User: Which surface does this minibinder cover on its target, a GNAT family N-acetyltransferase?

Target: METRPVDQARWADLVELFGPNGGTRGCWCMARRLPAAQVAVNGSAENRAALEGFVRAGVPVGVIGYVEECPAAWCAVAPRPEYSAIVRSRTLPIDEPEDESIWAINCLFVKRGYRGQGLTLPMVEAAVEYARSSGARIVEAYPVKAMPGDPGRGVLSTFLAAGFTRYGEDRTSAKRNVVVRRAL

Starting binder: SPYVRRMLDLHYNGEEEQLGYFMLELKREGRDDALRGFRDELAKRPSPHRDEHIPITEKVLRMN

The two are predicted to dock like this:
Amino acid sequence: METRPVDQARWADLVELFGPNGGTRGCWCMARRLPAAQVAVNGSAENRAALEGFVRAGVPVGVIGYVEECPAAWCAVAPRPEYSAIVRSRTLPIDEPEDESIWAINCLFVKRGYRGQGLTLPMVEAAVEYARSSGARIVEAYPVKAMPGDPGRGVLSTFLAAGFTRYGEDRTSAKRNVVVRRAL
Amino acid sequence: SPYVRRMLDLHYNGEEEQLGYFMLELKREGRDDALRGFRDELAKRPSPHRDEHIPITEKVLRMN
């Protein structure tokens, strides 16, 4: 599987990957970049335009993965301060909320025909490498604890396999998610 | 209004995605009075994310 950071040259491939559903219910991976009520009210077209605006401005949005030159997977990764809903969390231990050297993996998406082929771990590694090459000190993620019921957040075992470790467990009141980190 | 109460419950319970979808449903049903009532109740005192949810409600009110 080949991976690339998403930029203007990769935008059409990302549009193809997200398909008519725009990822999950038209989110275009704007989840956690905006209040959840805002993402819902915006709908697919406005969320797509917002993500495209970041791409055109050269703002980091994530990495895209290809299988045999076909768009197959995506991982949203950016400086954590870009994810306003993460940094204002009342239930996760978010330290140093303004630190641009802390990046967050927010979303994983695997195209339906490519699921079950072990693409999630390589996509996490590609997101980590993109963050590293961009100067990140730390990559954070917020996986679910139990069996996946939210495919956009990834599962804890995948991040542990990618060398992430639990962070701030004694300070979390979140019921479903944990904070994990990987120092770079 | 039971509609205003429902939106306030979603707001205070942190059900932000469901709040957004319910506001869209109320707009489709022509319930601008409930949407304005919710905005006005939020404006009365501080609550978590109030300053985000007021402009979102006003955006929904401006929809056709």

Expert: It covers a short helix around the target's Ala37 and Val41, plus the nearby Arg25, Glu46, Arg88 and Arg90. The binder's helices 2 and 4 supply nonpolar contacts and salt bridges, while a loop reaches Arg88 and Arg90. All structures and binding changes here are computed, not measured.

User: In helix 4, Glu52 touches the target's Pro35 and pairs with Arg88, while Ile56 rests on Ala37, Gln38 and Val41. Would an E52V, I56S variant outcompete the start?

Expert: No, it is predicted to lose badly, with no reliable binding pose. Losing a salt bridge and a large nonpolar side chain could each be costly, but their shares cannot be separated.

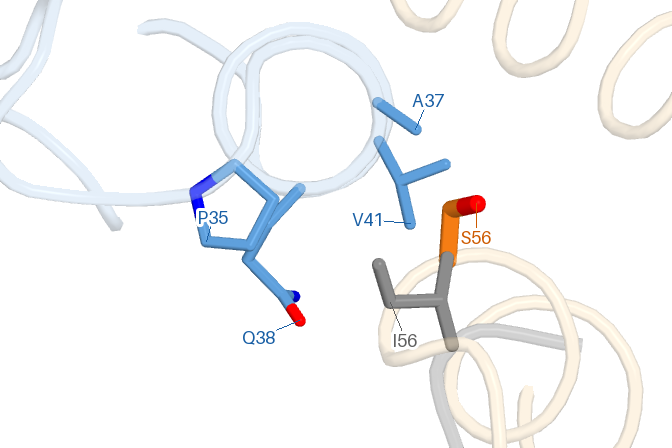
I56S overlaid on the earlier pose near Pro35, Ala37, Gln38 and Val41, with the old side chain gray, the new one orange and target residues blue. Dashes in these pictures mark polar contacts in a single prediction; the text counts only contacts that most of the models share.

User: Leu24 in helix 2 leans on the target's Val41. What is the impact of L24V?

Expert: Predicted binding is essentially unaffected, so the start stays. The shorter valine still reaches Val41, suggesting that leucine's extra length adds little.

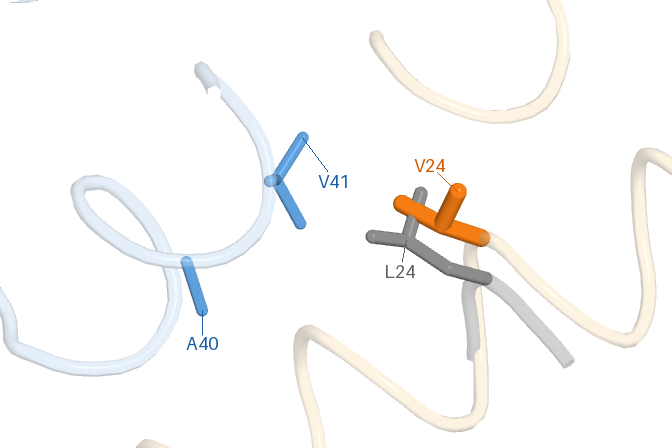
L24V beside the target's Ala40 and Val41.

User: Tyr21, also in helix 2, lies against the target's Ala40. Would Y21R be expected to raise or lower binding?

Expert: Raise it, most likely, making this the best design so far. The new arginine sits near the target's Arg25, where like charges should repel, so the contacts do not explain the gain.

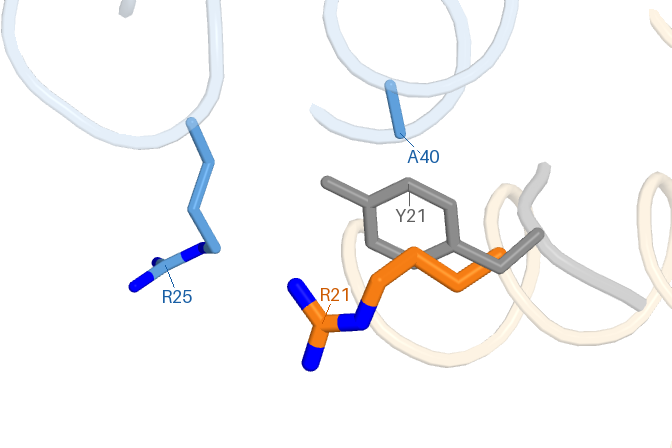
Y21R with the target's Arg25 and Ala40.

User: Met63, in the binder's tail, just grazes the target's Val41. Does M63K leave affinity intact?

Expert: Yes, predicted affinity is about level, and the swap is not kept. Lysine lies against Val41 and hydrogen-bonds to its backbone, but such an exposed bond may gain little over bonding to water.

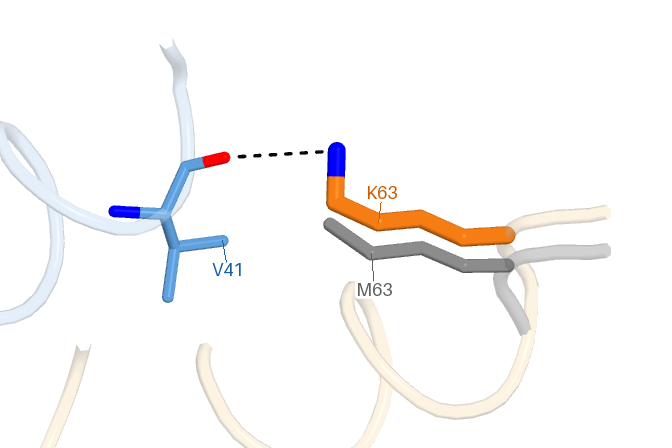
M63K next to the target's Val41.

User: With Arg21 in place, Leu24 still touches the target's Val41. Would L24V now outcompete the best design so far?

Expert: Plausibly not; the predictions look evenly matched, and leucine stays. Valine again keeps the contact, so either nonpolar side chain seems adequate.

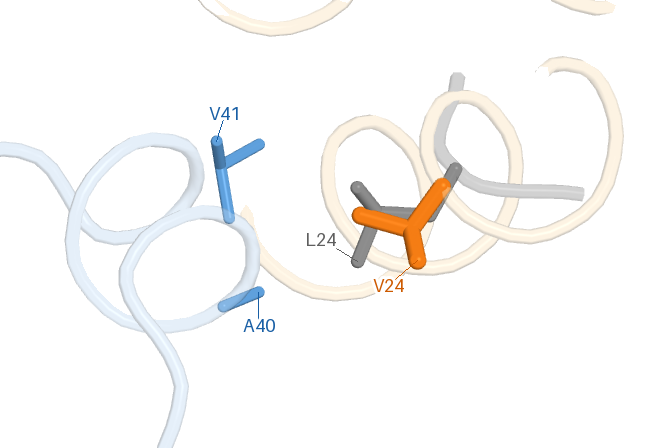
L24V near the target's Ala40 and Val41.

User: Neither Glu15, in a loop, nor Gln18, in helix 2, has a lasting target contact. How do E15Q and Q18E together affect binding strength?

Expert: Predicted strength decreases, and the pair is dropped. Neither new residue engages the target steadily, and net charge is unchanged, so the contacts leave this loss unexplained.

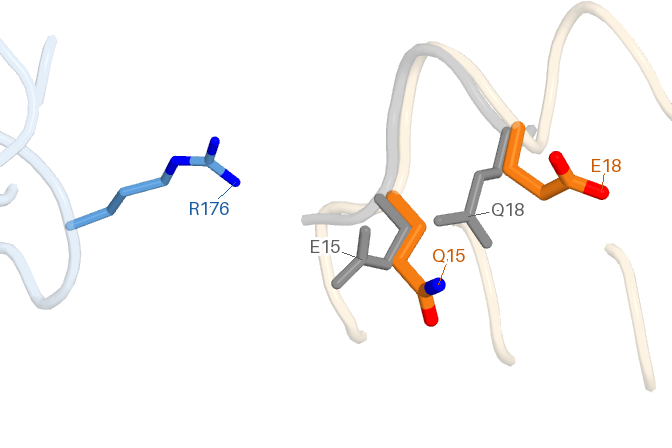
E15Q and Q18E, shown with the target's Arg176.

User: Leu24 meets the target's Val41, and the binder's loop residue His49 touches and hydrogen-bonds to Arg88. Would L24V with H49Y raise or lower binding?

Expert: The prediction is a rise, and both swaps carry forward. Tyr49 hydrogen-bonds to Arg88, including its backbone, and lies against both Arg88 and Arg90. Val24 keeps its Val41 contact, and the binder's Met63 now settles there too. Since L24V alone makes little difference, tyrosine probably supplies the gain: its ring suits flat arginine groups, and its hydroxyl can hydrogen-bond.

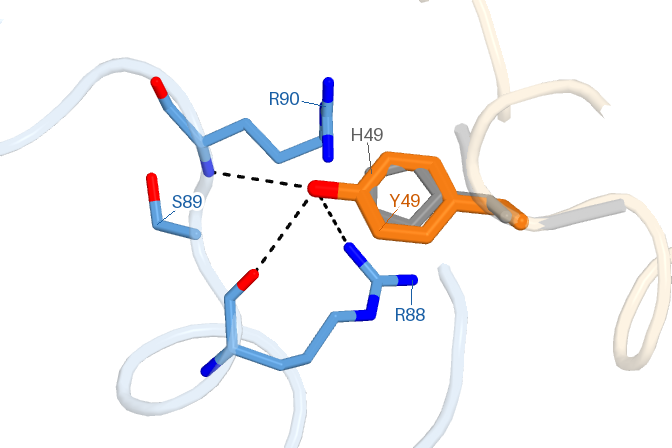
H49Y among the target's Arg88, Ser89 and Arg90.

User: Glu16 in helix 2 touches the target's Ala36 and forms a salt bridge with Arg88. Does affinity survive E16Y?

Expert: No, predicted affinity drops sharply, so glutamate stays. Tyr16 only brushes Ala36 and Ala37, the salt bridge disappears, and the binder's Tyr49 loses its side-chain hold on Arg88. Glu16 may position that arginine for other partners.

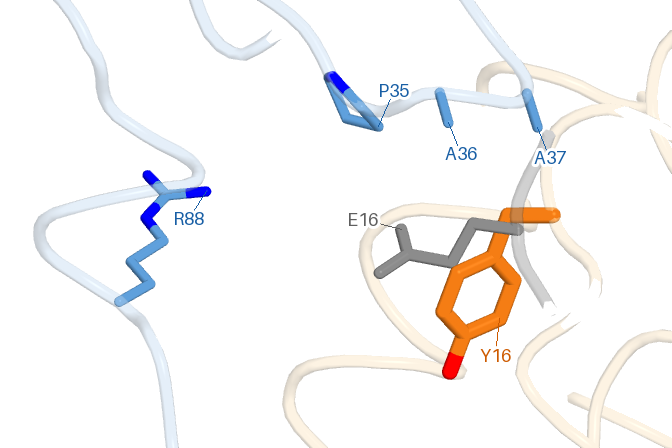
E16Y with the target's Pro35, Ala36, Ala37 and Arg88.

User: Tyr49 contacts the target's Arg88 and Arg90, and Ile56 covers Ala37, Gln38 and Val41. Would Y49R with I56K beat the best design so far?

Expert: No, it is expected to fall far behind, and no convincing pose emerges. Arg49 would face two positive residues, while Lys56 would put a charge on a largely nonpolar patch. Either could be responsible.

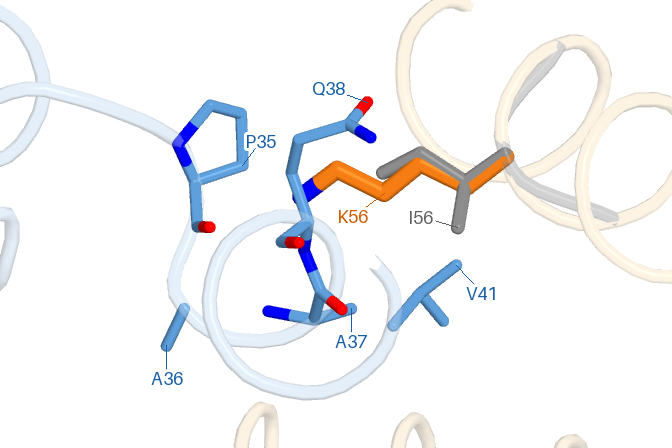
I56K overlaid on the earlier pose, near the target's Ala37, Gln38 and Val41.

User: What does I56M alone do, given that Ile56 sits on that same target patch?

Expert: Modelled binding strength decreases greatly, with no dependable pose, so isoleucine stays. Methionine is also nonpolar, which suggests that shape matters: compact, branched isoleucine may fit where a longer, flexible chain does not.

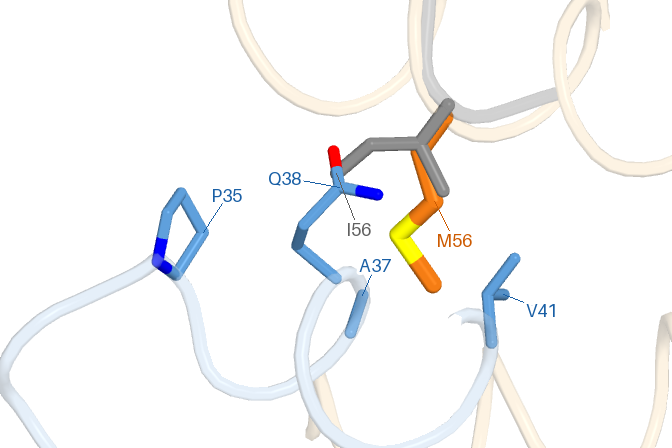
I56M overlaid on the earlier pose, with the target's Pro35, Ala37, Gln38 and Val41.

User: The loop's Pro48 touches the target's Arg90. Lys59 in helix 4 touches Val41, hydrogen-bonds to Asn42 and pairs with Glu46. Which way would P48N with K59G move binding?

Expert: Far down, by prediction, and the binder has no trustworthy placement. Glycine removes the lysine's side chain and may weaken the helix, while losing proline may loosen the loop. Neither swap is kept.

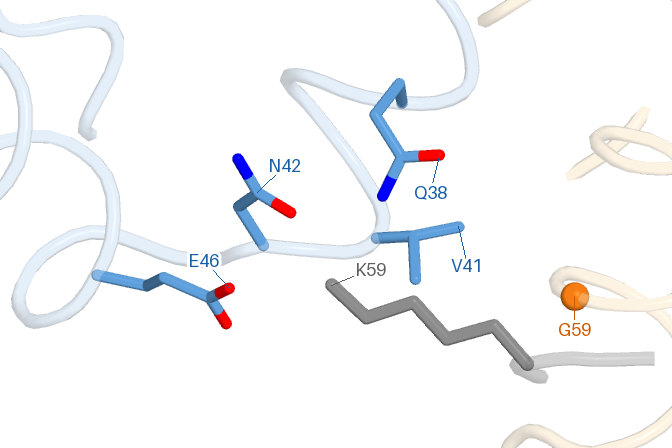
K59G facing the target's Gln38, Val41, Asn42 and Glu46.

User: Glu15 has no stable target partner, while Tyr49 engages Arg88 and Arg90. Do E15D and Y49W leave affinity intact?

Expert: No, computed affinity falls steeply, and both are discarded. Asp15 also lacks a steady partner, Trp49 keeps only Arg90, and the binder's Glu16 loses its salt bridge to Arg88. The bulkier ring, lacking a hydroxyl, is the likelier culprit, though it is not isolated.

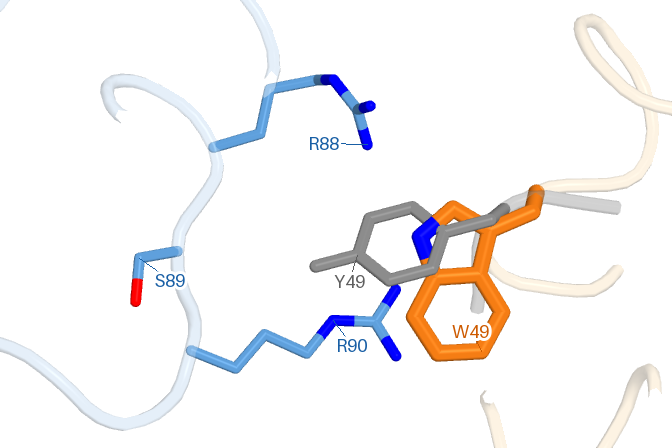
Y49W beside the target's Arg88, Ser89 and Arg90.

User: Val60 in helix 4 and Met63 in the tail both rest on the target's Val41. Would V60A with M63K outcompete the best design so far?

Expert: Yes, the prediction favors it, and both swaps carry forward. Ala60 still touches Val41, while Lys63 lies against it and hydrogen-bonds to the backbones of Val41 and Asn42. The binder's Met23 also reaches Val41 and Ile56 reaches Pro35, although Glu16 leaves Ala36. Smaller alanine may allow a closer fit. M63K alone is neutral in an earlier design, but V60A is never tried alone, so the credit stays with the pair.

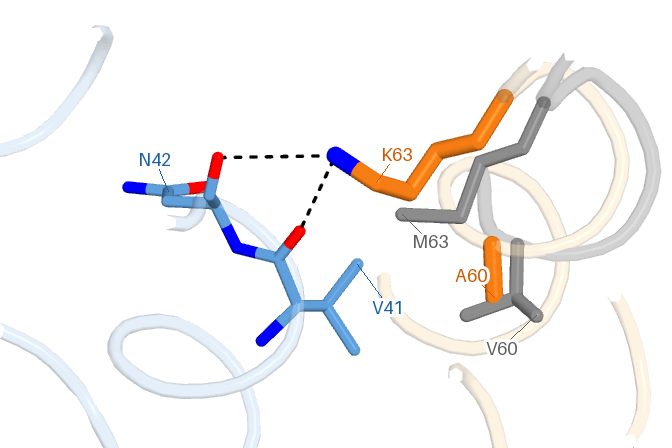
V60A and M63K around the target's Val41 and Asn42.

User: In helix 4, His53 skims the target's Ala37, and Thr57 makes no regular target contact. What is the impact of H53M with T57V?

Expert: Binding is predicted to weaken, so neither stays. Met53 settles on Ala37, and Val57 remains unengaged. However, the Glu16 salt bridge and Tyr49 hydrogen bond to the target's Arg88 vanish, as does Met23's contact with Val41. The added packing may come at the price of shifting the binder.

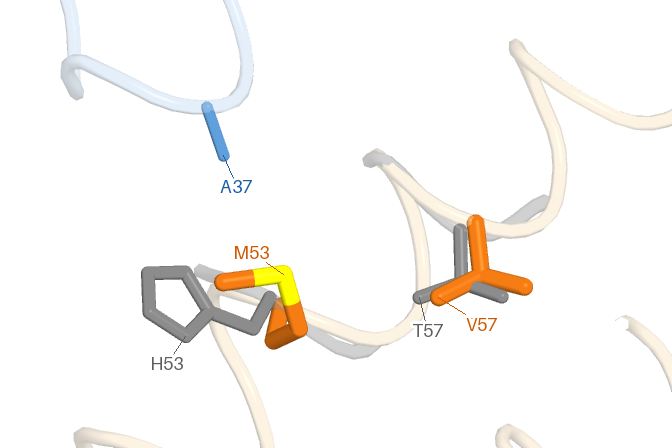
H53M and T57V, shown with the target's Ala37.

User: Tyr49 hydrogen-bonds to the target's Arg88 and lies against it and Arg90. Would Y49E raise or lower binding?

Expert: Lower it, according to the prediction, so tyrosine remains. Glu49 forms a salt bridge with Arg90, but the ring's contacts go, along with Glu16's bridge to Arg88. Opposite charge apparently cannot replace tyrosine's fit against both arginines.

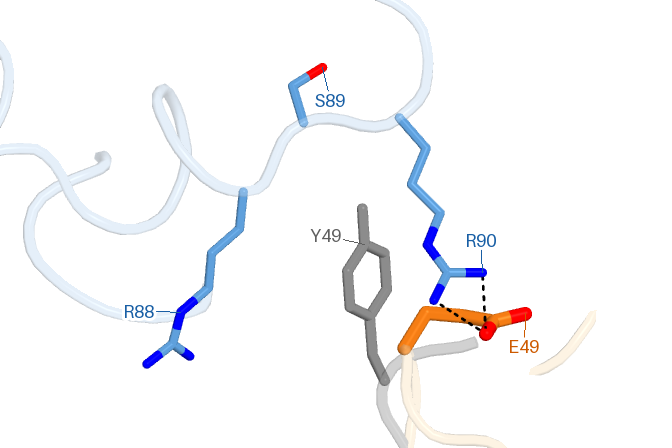
Y49E with the target's Arg88, Ser89 and Arg90.

User: Glu16 pairs with the target's Arg88 and shares a backbone hydrogen bond with Ala37. Gly20, a helical turn along, lightly touches Ala37, Ala40 and Val41. Is affinity preserved with E16T and G20R?

Expert: No, predicted affinity drops heavily, with no credible pose, and the pair is rejected. Threonine cannot make the salt bridge, and arginine may crowd the spot where glycine lets the helices approach. Either could account for it.

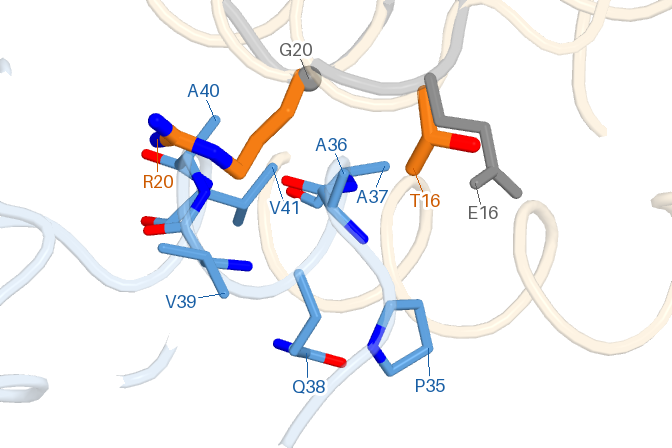
E16T and G20R overlaid on the earlier pose, along the target's Pro35 to Val41.

User: Val24 touches the target's Val41, and Tyr49 holds Arg88 and Arg90. Would V24L with Y49I beat the best design so far?

Expert: No, it is predicted to lose by a wide margin, without a well-defined pose. Leu24 is tolerated in earlier designs, so suspicion falls on Ile49, which has neither a ring nor a hydrogen-bonding side chain. This pair alone cannot confirm that.

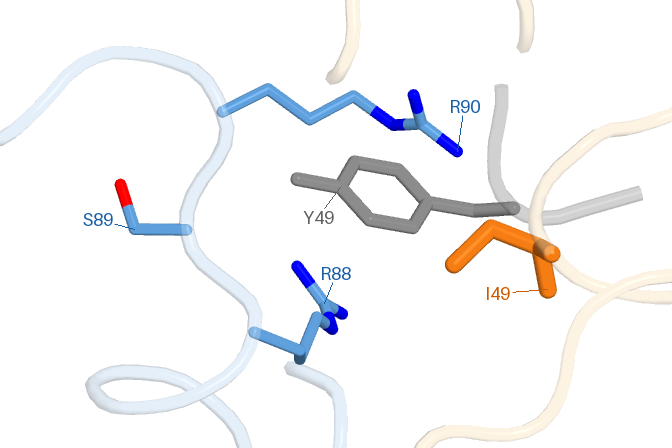
Y49I overlaid on the earlier pose, by the target's Arg88, Ser89 and Arg90.

User: Pro48 meets the target's Arg90, and Lys59 reaches Val41, Asn42 and Glu46. How do P48S and K59G affect binding strength?

Expert: Expected strength decreases sharply, and the pose is again unresolved. Both variants with K59G also replace Pro48, so lost lysine contacts and a looser loop remain equally possible explanations.

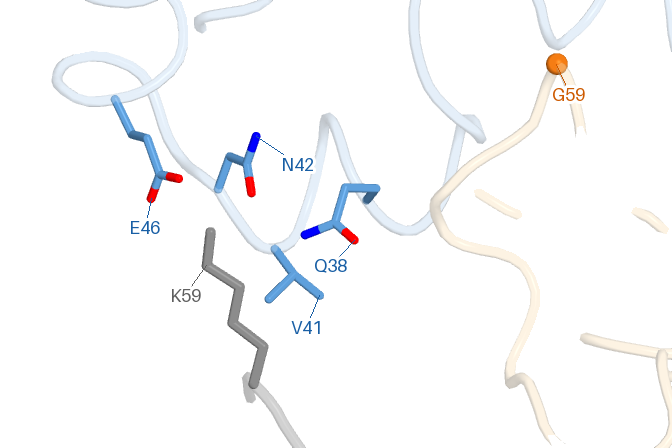
K59G opposite the target's Gln38, Val41, Asn42 and Glu46.

User: Which design comes out best overall, and what does this target want?

Expert: The design carrying Y21R, L24V, H49Y, V60A and M63K, which is predicted to bind far better than the start, with a confidently modelled interface.

Its sequence: SPYVRRMLDLHYNGEEEQLGRFMVELKREGRDDALRGFRDELAKRPSPYRDEHIPITEKALRKN

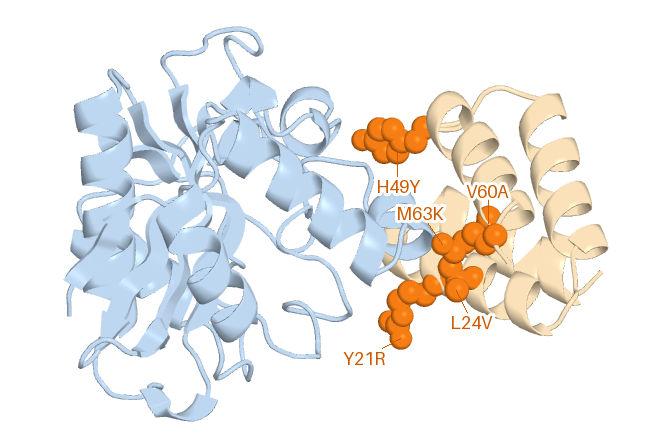
The whole final complex, with the target pale blue, the binder pale orange and side chains that differ from the start as orange spheres.

At the target's Arg88, the predictions favor acidic partners, the binder's Glu16 and Glu52, plus a tyrosine at position 49 that spans Arg88 and Arg90. Variants that break the Glu16 salt bridge consistently fare worse.

On the target's short helix, they favor close nonpolar packing: isoleucine specifically at binder position 56, with Met23, valine or leucine at 24, and Ala60 around Val41. Lys63, favored together with Ala60, bonds to the target's backbone, and Lys59 pairs with Glu46. Near the target's Arg25, the binder's Glu17 supplies a salt bridge, and Arg21 is preferred to tyrosine for unclear reasons.

The predictions argue against replacing Glu16, Tyr49 or Ile56, even with a seemingly compatible side chain. More tentatively, since the evidence comes from paired swaps, they discourage bulk at position 20 and losing Pro48, Glu52 or Lys59.